Target, a four-helix bundle protein from the Bacillus cereus group: MIDVKDPVFISYCESLIDKTYKILPLYEEKNVGLASNIESLVIEVFGLHRVIDKLRLSAEYVTLVSTLKALEIYIKEDVISHREIKREVFKCIGLIKKIREVAMQSGE

Starting binder, an 80-residue minibinder: MSKEEKKEEKVAKAIIKSMKNFVKRIKPKKEDGISKKKRKRLAKKMYKFLESRLVAGTKNLDKKTKKKYIKKLLKEAKKV

A model of the two together, with the target as the first chain:
């Protein structure tokens, strides 16, 4: 239904960047809700392919979902350092920016 | 091969790369790493998630090609 070139989808990407970035302060304050927050984000981003079918063809989208799922696991199992969490969070932000960039360009 | 099928193979390869990166990250580099039992459990959890993504992302690929990519994904998951 929603096309990736929809201005609403582009604005939505901005909100995803904000949500993804907020993983860092939640981790730094040792917020007990961090793992649940990431789990919800995974469900939200994974669900996008049901409203925007073209996302299933995006390697960037699939890498984003996979990276977020890996982060959920690392944090639940406490197997990741602060430096590594930062790296993975900025990787996710970069992927969202690439998805947004492609959407902005498809307007021809 | 069609343009859509080429994109689906790219998606499958990205999923396999994600599994490889996950296994590499949880594999111990020193004595204070994650136990083998725990690594196998985590790899299984990640594999199940990625397998479902691979199936959904390759719906236009023939069954033999899909099975090839699923086998590659499982092979990476077993390297823990």
């Amino acid at each position: 239904m929603i096309d990736v070139k929809d201005p609403v989808f582009i604005s939505y990407c901005e909100s995803l960047i904000d949500k993804t970035y907020k993983i860092l302060p939640l981790y730094e304050e040792k917020n007990v809700g961090l793992a649940s927050n990431i789990e919800s984000l995974v469900i939200e981003v994974f669900g996008l392919h049901r409203v925007i079918d073209k996302l299933r063809l995006s390697a960037e989208y699939v890498t984003l979902v996979s990276t977020l799922k890996a982060l959920e696991i690392y944090i639940k199992e406490d197997v990741i350092s602060h430096r590594e969490i930062k790296r993975e969070v900025f990787k996710c932000i970069g992927l969202i920016k690439k998805i947004r960039e492609v959407a902005m360009q498809s307007g021809e | 091969m069609s343009k859509e099928e080429k994109k689906e193979e790219k998606v499958a390869k990205a999923i396999i790369k994600s599994m490889k990166n996950f296994v590499k990250r949880i594999k111990p580099k020193k004595e204070d790493g994650i136990s083998k039992k725990k690594r196998k459990r985590l790899a299984k959890k990640m594999y199940k998630f990625l397998e479902s993504r691979l199936v959904a992302g390759t719906k236009n690929l023939d069954k033999k090609t899909k099975k090839k990519y699923i086998k590659k994904l499982l092979k990476e998951a077993k390297k823990v």

The site is a largely helical face of the target. Its middle includes Val62, Val65, Ser66, Ala70 and Ile73, with Val42 and Phe46 alongside. Arg56 and Leu57 lie at one end, and Tyr74, Glu77 and Val79 toward the other. The binder meets this face with its first two helices and nearby loops.

All structures and outcomes here come from computation, and no affinity has been measured. Each candidate carries mutations in the binder and is compared with the reference, the best design up to that point.

## Candidate 1

With p.Phe49Ala/p.Arg53Glu/p.Ala56His, the binder's predicted hold on the target loosens. In helix 2, Phe49 rests on the target's Val42, Val65 and Lys69, whereas alanine reaches only Lys69. Glu53 leaves the target's Phe46 for Val62 and Val65 and hydrogen-bonds to Ser66, while His56 gains contact with the target's His49 and Arg56. These additions plausibly fail to repay the loss of the aromatic ring.

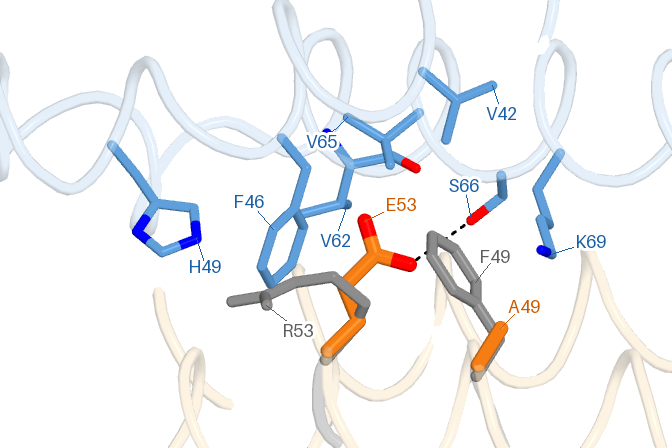
The p.Arg53Glu and p.Phe49Ala mutations near target Val42, Phe46, Val65 and Lys69, with old side chains gray, new ones orange and target residues blue. In every panel, a dashed line is a polar contact in that particular model; only those that persist from model to model count as bonds in the text.

## Candidate 2

The predicted consequence of p.Phe22Leu/p.Arg25Met/p.Met46Ile is greatly weakened binding. In the reference, Phe22 and Arg25 of helix 1 lie against the target's Tyr74, and Phe22 shares Ala70 and Ile73 with Met46 of helix 2. The candidate has no reliably modelled placement, so its contacts cannot be read. Reshaping this cluster may spoil its fit.

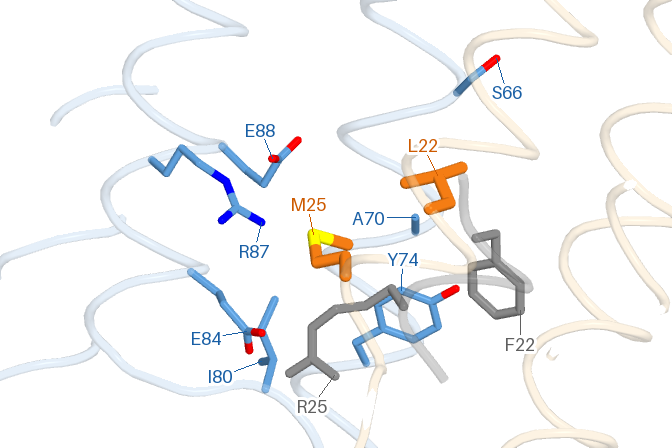
The p.Arg25Met and p.Phe22Leu mutations near target Ala70, Tyr74, Ile80 and Glu84.

## Candidate 3

The p.Glu4Asp/p.Glu8Asn/p.Phe49Trp variant is expected to engage the target far less strongly than the reference does. Both helix 1 glutamates form salt bridges with the target's Arg56, which their shorter replacements lose. Trp49 gives up the target's Val42 for Ser66, and the binder's Met46 loses Ser66. Either the lost charge pairing or the bulkier ring could be responsible.

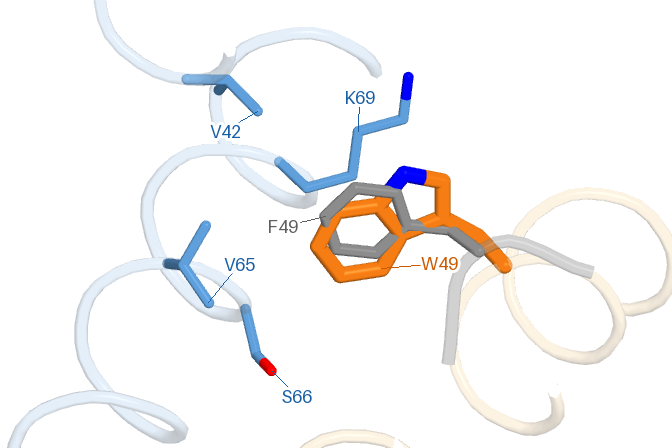
The p.Phe49Trp mutation near target Val42, Val65, Ser66 and Lys69.

## Candidate 4

With p.Lys7Gln, the modelled hold tightens. This helix 1 position leans on the target's Leu57 before and after, and elsewhere the binder's Lys38 loses a hydrogen bond to the backbone of target Glu77. The contacts do not explain the gain, although removing a positive charge near the target's Arg56 might help. Gln7 enters the reference.

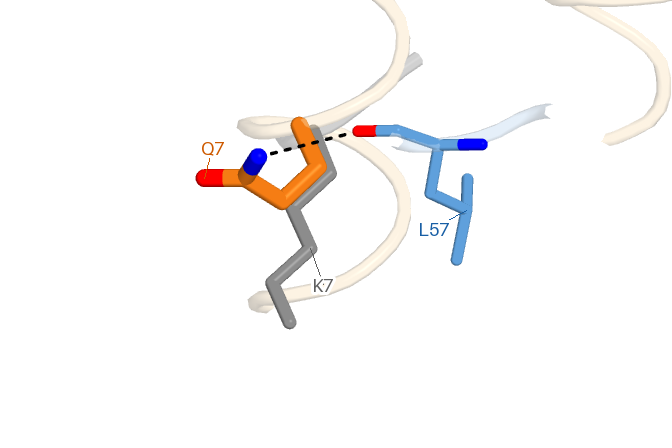
The p.Lys7Gln mutation beside target Leu57.

## Candidate 5

For p.Arg25Phe/p.Ile34Val/p.Met46Gln, the expected consequence is much weaker binding. Phe25 keeps the arginine's packing on target Tyr74, Ile80 and Glu84, shedding both the salt bridges to Glu84 and Glu88 and the proximity to positively charged Arg87. Val34, in a loop, still meets the target's Val79. Gln46 hydrogen-bonds to the backbone of target Ser66 but puts a polar amide against Ala70 and Ile73, a possible cost that this combination cannot isolate.

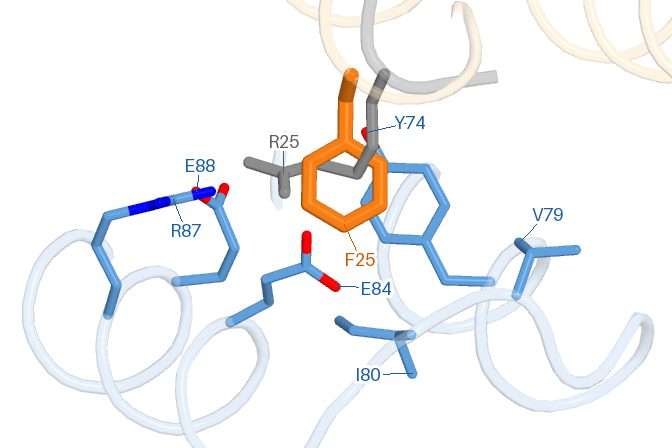
The p.Arg25Phe mutation near target Tyr74, Ile80, Glu84, Arg87 and Glu88.

## Candidate 6

The p.Asn21Tyr/p.Met46Glu variant engages the target far less strongly in the prediction. Asn21 of helix 1 only grazes the target, and tyrosine finds no stable partner. Met46 fits against target Ser66, Lys69 and Ala70, whereas glutamate merely brushes the first two. A carboxylate is costly to remove from water, which suggests that this central position needs a nonpolar side chain.

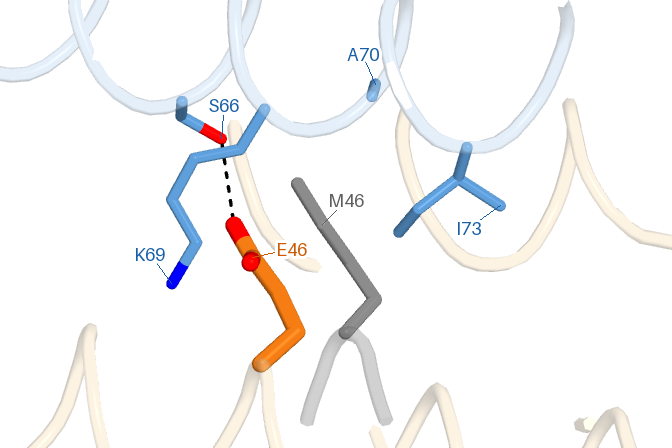
The p.Met46Glu mutation near target Ser66, Lys69, Ala70 and Ile73.

## Candidate 7

With p.Lys38Arg/p.Leu42Tyr, the computed hold loosens. Both helix 2 positions retain their contacts: Arg38 pairs with the target's Glu77, and Tyr42 lies on Ile73 and Glu77, adding a hydrogen bond to the latter. The binder's Phe49, however, loses target Lys69. The larger side chains may displace the helix, but the contacts give no firm explanation.

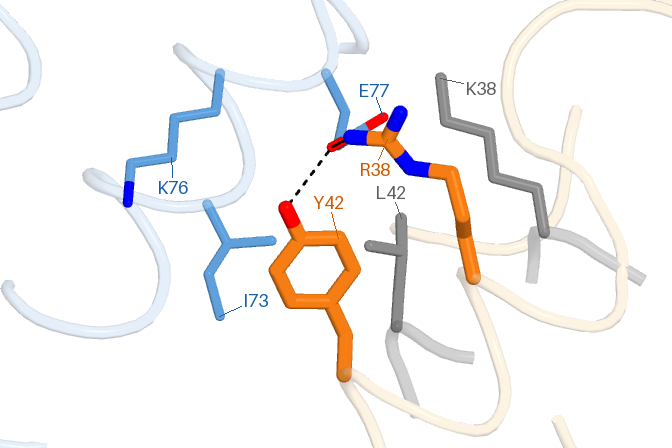
The p.Leu42Tyr and p.Lys38Arg mutations near target Ile73, Lys76 and Glu77.

## Candidate 8

The modelled consequence of p.Ala14Gln/p.Arg25Phe/p.Gly57Ser is strengthened binding. Where Ala14 of helix 1 scarcely reaches the target, glutamine lies on Val62 and hydrogen-bonds to Thr63. Phe25 again covers target Tyr74, Ile80 and Glu84, and Ser57 in helix 2 remains peripheral. The binder's Phe49 also gains target Val42.

The credit cannot be divided, but Phe25 is evidently compatible with a gain, which shifts suspicion in candidate 5 toward Gln46 or Val34. All three mutations are carried forward.

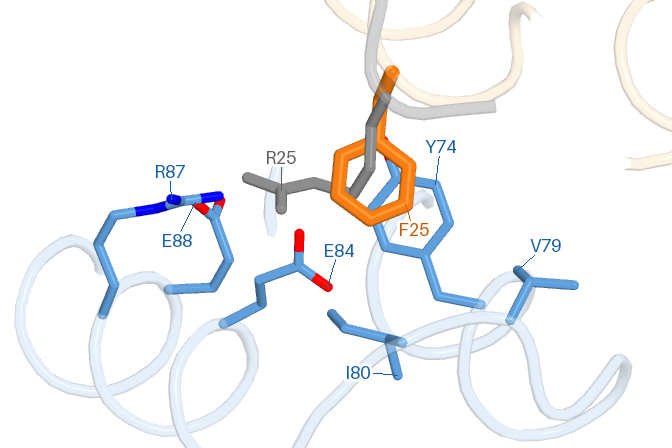
The p.Arg25Phe mutation near target Tyr74, Val79, Ile80 and Glu84.

## Candidate 9

The p.Lys3Glu/p.Asp32Glu variant is predicted to engage the target about as strongly as the reference does. Neither position, one in helix 1 and one in a loop, has a lasting target contact before or after, which probably explains why even a charge reversal is tolerated. The reference stands.

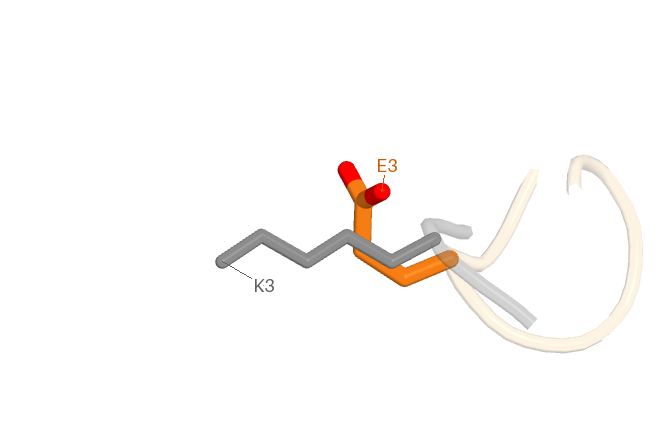
The p.Lys3Glu mutation, with no target residue close enough to be drawn.

## Candidate 10

With p.Phe49Leu, the predicted hold loosens sharply. Phenylalanine spans the target's Val42, Phe46, Val65 and Lys69, but leucine retains only the last two, and the binder's Met46 loses target Ser66 and Ile73. This single mutation suggests that hydrophobicity alone is insufficient: the ring's reach and flat shape seem necessary, in keeping with the alanine and tryptophan variants.

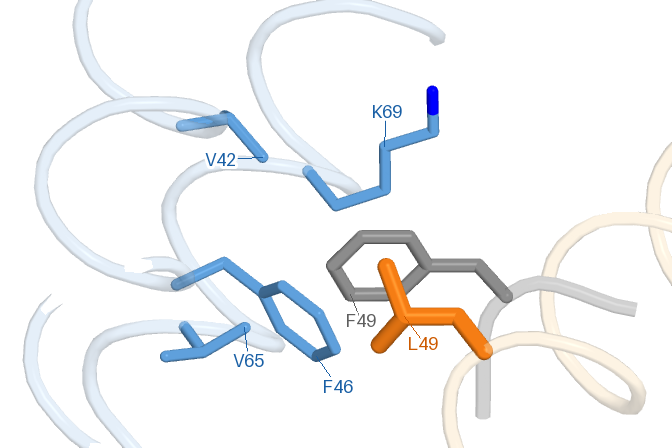
The p.Phe49Leu mutation near target Val42, Phe46, Val65 and Lys69.

## Candidate 11

The expected consequence of p.Ser18Asn is essentially preserved binding. Ser18 of helix 1 hardly meets the target's Ser66, whereas asparagine packs against and hydrogen-bonds to both Thr63 and Ser66. These bonds may simply replace bonds to water, leaving little net benefit. The mutation is not retained.

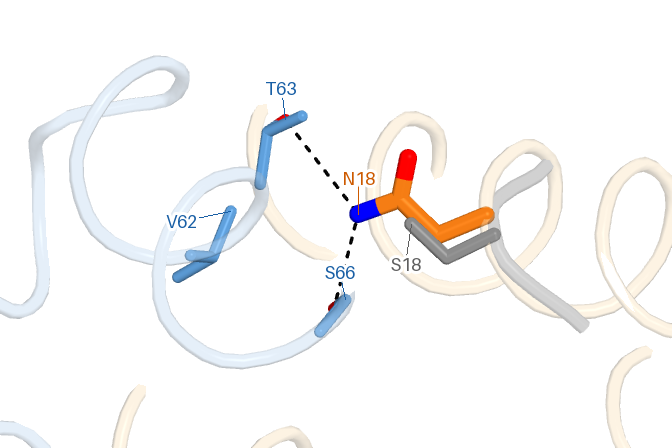
The p.Ser18Asn mutation near target Val62, Thr63 and Ser66.

## Candidate 12

The p.Phe25Tyr/p.Leu50Arg variant engages the target much less strongly in the model. Tyr25 hydrogen-bonds to the target's Glu84 but leaves Ile80, and Arg50 in helix 2 only skims the target's Ser66, on which leucine rests. The binder's Gln14 also loses target Val62 and Thr63, and Phe22 loses Ile73. Either added polar group could be unsettling helix 1.

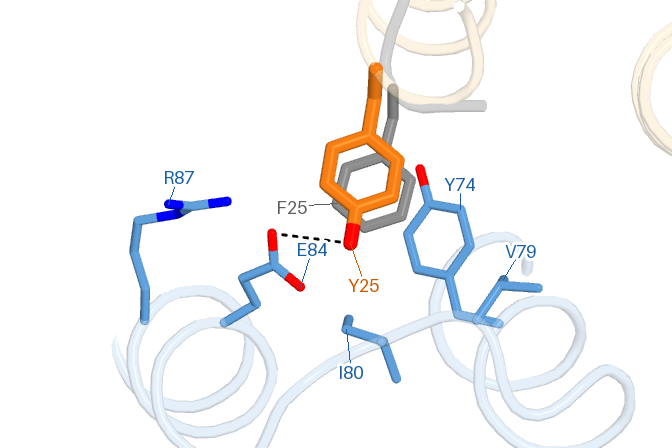
The p.Phe25Tyr mutation near target Tyr74, Ile80 and Glu84.

## Candidate 13

With p.Lys38Ser/p.Phe49Glu, the computed hold loosens drastically. The mutations remove a salt bridge to the target's Glu77 and put a charge where the ring covered target Val42, Phe46 and Val65. No dependable binding geometry emerges. Given the leucine result, losing Phe49 could be sufficient, so the role of Lys38 remains unresolved.

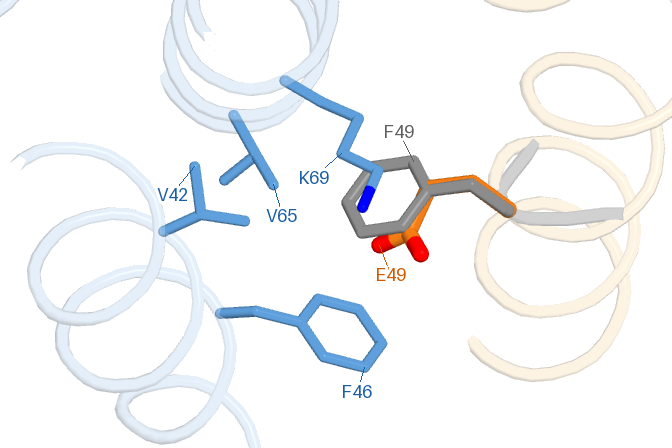
The p.Phe49Glu mutation near target Val42, Phe46, Val65 and Lys69.

## Candidate 14

For p.Ile34Val/p.Leu50Asn/p.Lys59Gln, the predicted consequence is weakened binding. Val34 now barely reaches the target's Val79, and both Asn50 and the unmutated Met46 lose target Ser66. In the loop after helix 2, Gln59 stays against the target's Arg56, dropping a like-charge encounter with it but also a salt bridge to target Asp53. Thinner nonpolar packing is a plausible cause.

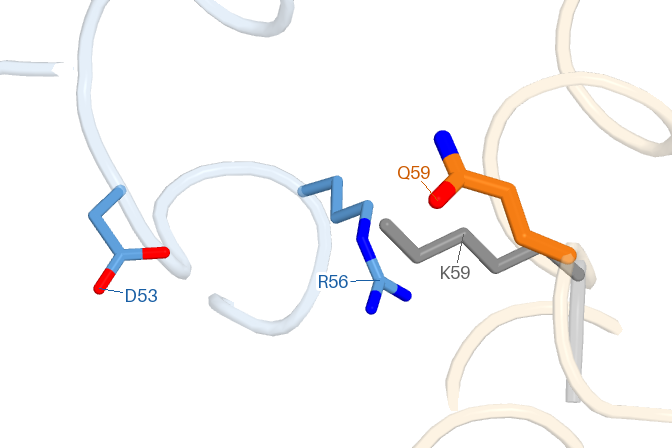
The p.Lys59Gln mutation near target Asp53 and Arg56.

## Candidate 15

The p.Glu4Gln/p.Phe25Tyr variant is expected to engage the target far less strongly. Gln4 keeps the target's Leu57 but loses the salt bridge to Arg56. Tyr25 keeps the phenylalanine's packing and again hydrogen-bonds to target Glu84. Both candidates with Tyr25 fare poorly, which casts suspicion on the hydroxyl, although it is never tested alone and its contacts show no clear defect.

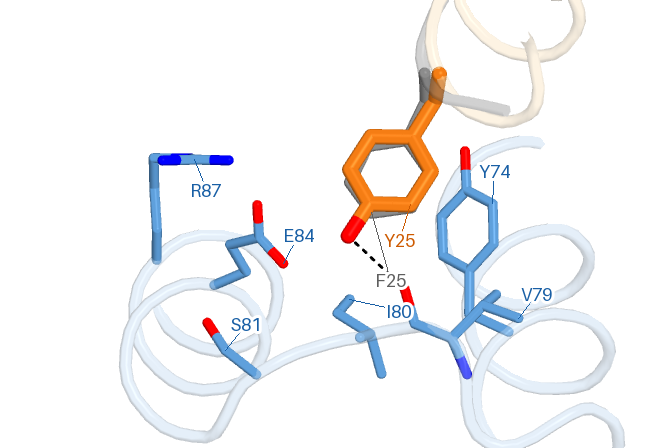
The p.Phe25Tyr mutation near target Tyr74, Ile80, Ser81 and Glu84.

## Candidate 16

With p.Arg53Leu/p.Lys59Glu, the modelled hold tightens. Leu53 in helix 2 abandons the arginine's hydrogen bonds to target His49 and Tyr61 and settles on Phe46, Val62 and Val65, a nonpolar patch suited to leucine. Glu59 gives up the pairing with target Asp53 but turns repulsion from Arg56 into a salt bridge. Either change could account for the gain, and both enter the reference.

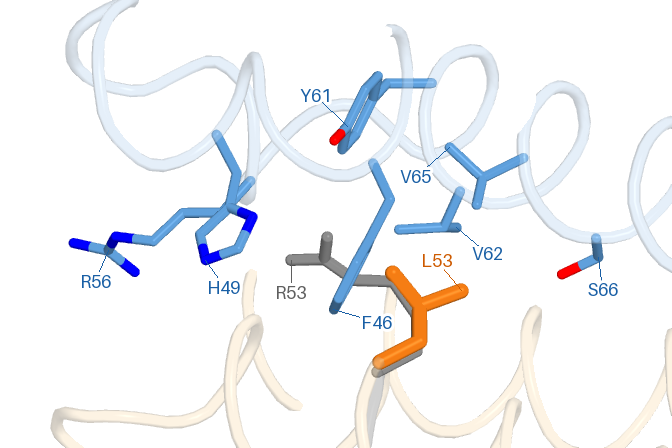
The p.Arg53Leu mutation near target Phe46, His49, Tyr61, Val62 and Val65.

## Candidate 17

The computed consequence of p.Glu4Leu/p.Glu59Tyr is roughly preserved binding. Leu4 keeps contact with the target's Leu57, Tyr59 only grazes Arg56, and neither can form the glutamate's salt bridge to Arg56. These bridges therefore appear dispensable here, perhaps because the binder's Glu8 still supplies one. This points indirectly to Leu53 in the previous gain. The reference is unchanged.

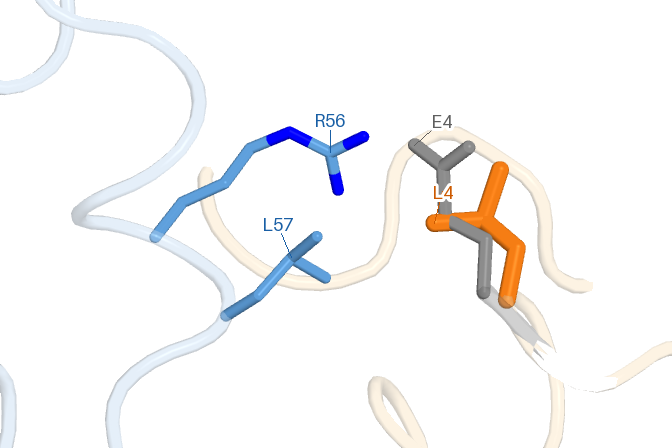
The p.Glu4Leu mutation near target Arg56 and Leu57.

## Candidate 18

The p.Glu8Arg/p.Leu42Asp/p.Leu53Glu variant is predicted to engage the target less strongly than the reference does. Arg8 loses the salt bridge to the target's Arg56, as does the unmutated Glu4. Asp42 sets a negative charge beside target Glu77, which loses its pairing with the binder's Lys45. Glu53 hydrogen-bonds to target Ser66 but brings a charge onto Phe46, Val62 and Val65. Each mismatch may contribute.

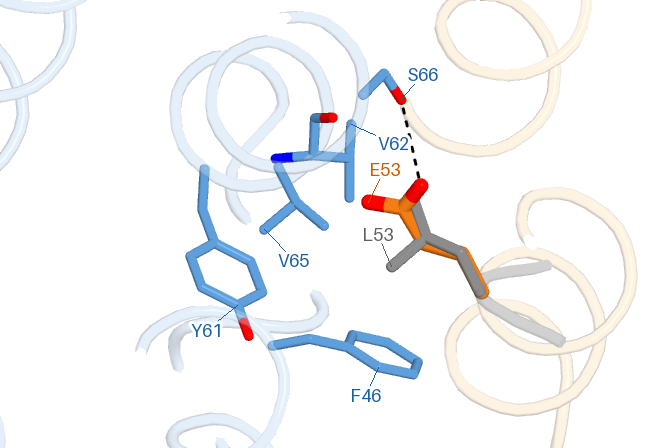
The p.Leu53Glu mutation near target Phe46, Val62, Val65 and Ser66.

## The final design and the target's preferences

The best design is candidate 16: MSKEEKQEEKVAKQIIKSMKNFVKFIKPKKEDGISKKKRKRLAKKMYKFLESLLVASTENLDKKTKKKYIKKLLKEAKKV

It carries p.Lys7Gln/p.Ala14Gln/p.Arg25Phe/p.Arg53Leu/p.Gly57Ser/p.Lys59Glu. Its interface is confidently modelled, and its predicted binding is far stronger than that of the starting binder.

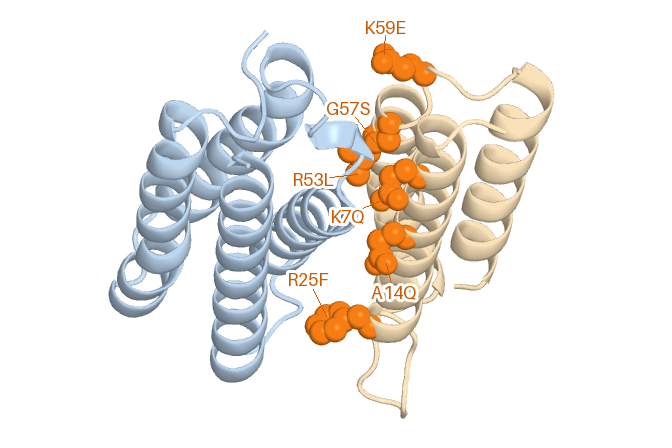
The whole final complex, with the target pale blue, the binder pale orange and side chains that differ from the start shown as orange spheres.

The predictions favor a well-fitted nonpolar centre. The clearest requirement is phenylalanine at binder position 49, spanning target Val42, Phe46, Val65 and Lys69. Evidence from combined mutations supports Leu53 on target Phe46, Val62 and Val65, Met46 and Leu50 over Ser66, Phe22 and Leu42 on Ile73, and Phe25 on Tyr74 and Ile80.

Around this centre, the models favor glutamine at binder position 7, beside target Leu57, and are consistent with glutamine at position 14, bonded to Thr63. The binder's Lys38, Arg41 and Lys45 complement target Glu77, while its Glu4, Glu8 and Glu59 complement Arg56, although not all these acids seem needed.

The predictions argue against resizing Phe49, placing polar or charged groups at binder positions 46 and 50, using tyrosine at position 25, or setting like charges beside target Arg56 and Glu77. An extra hydrogen bond alone does not reliably improve predicted binding, especially when it costs nonpolar packing.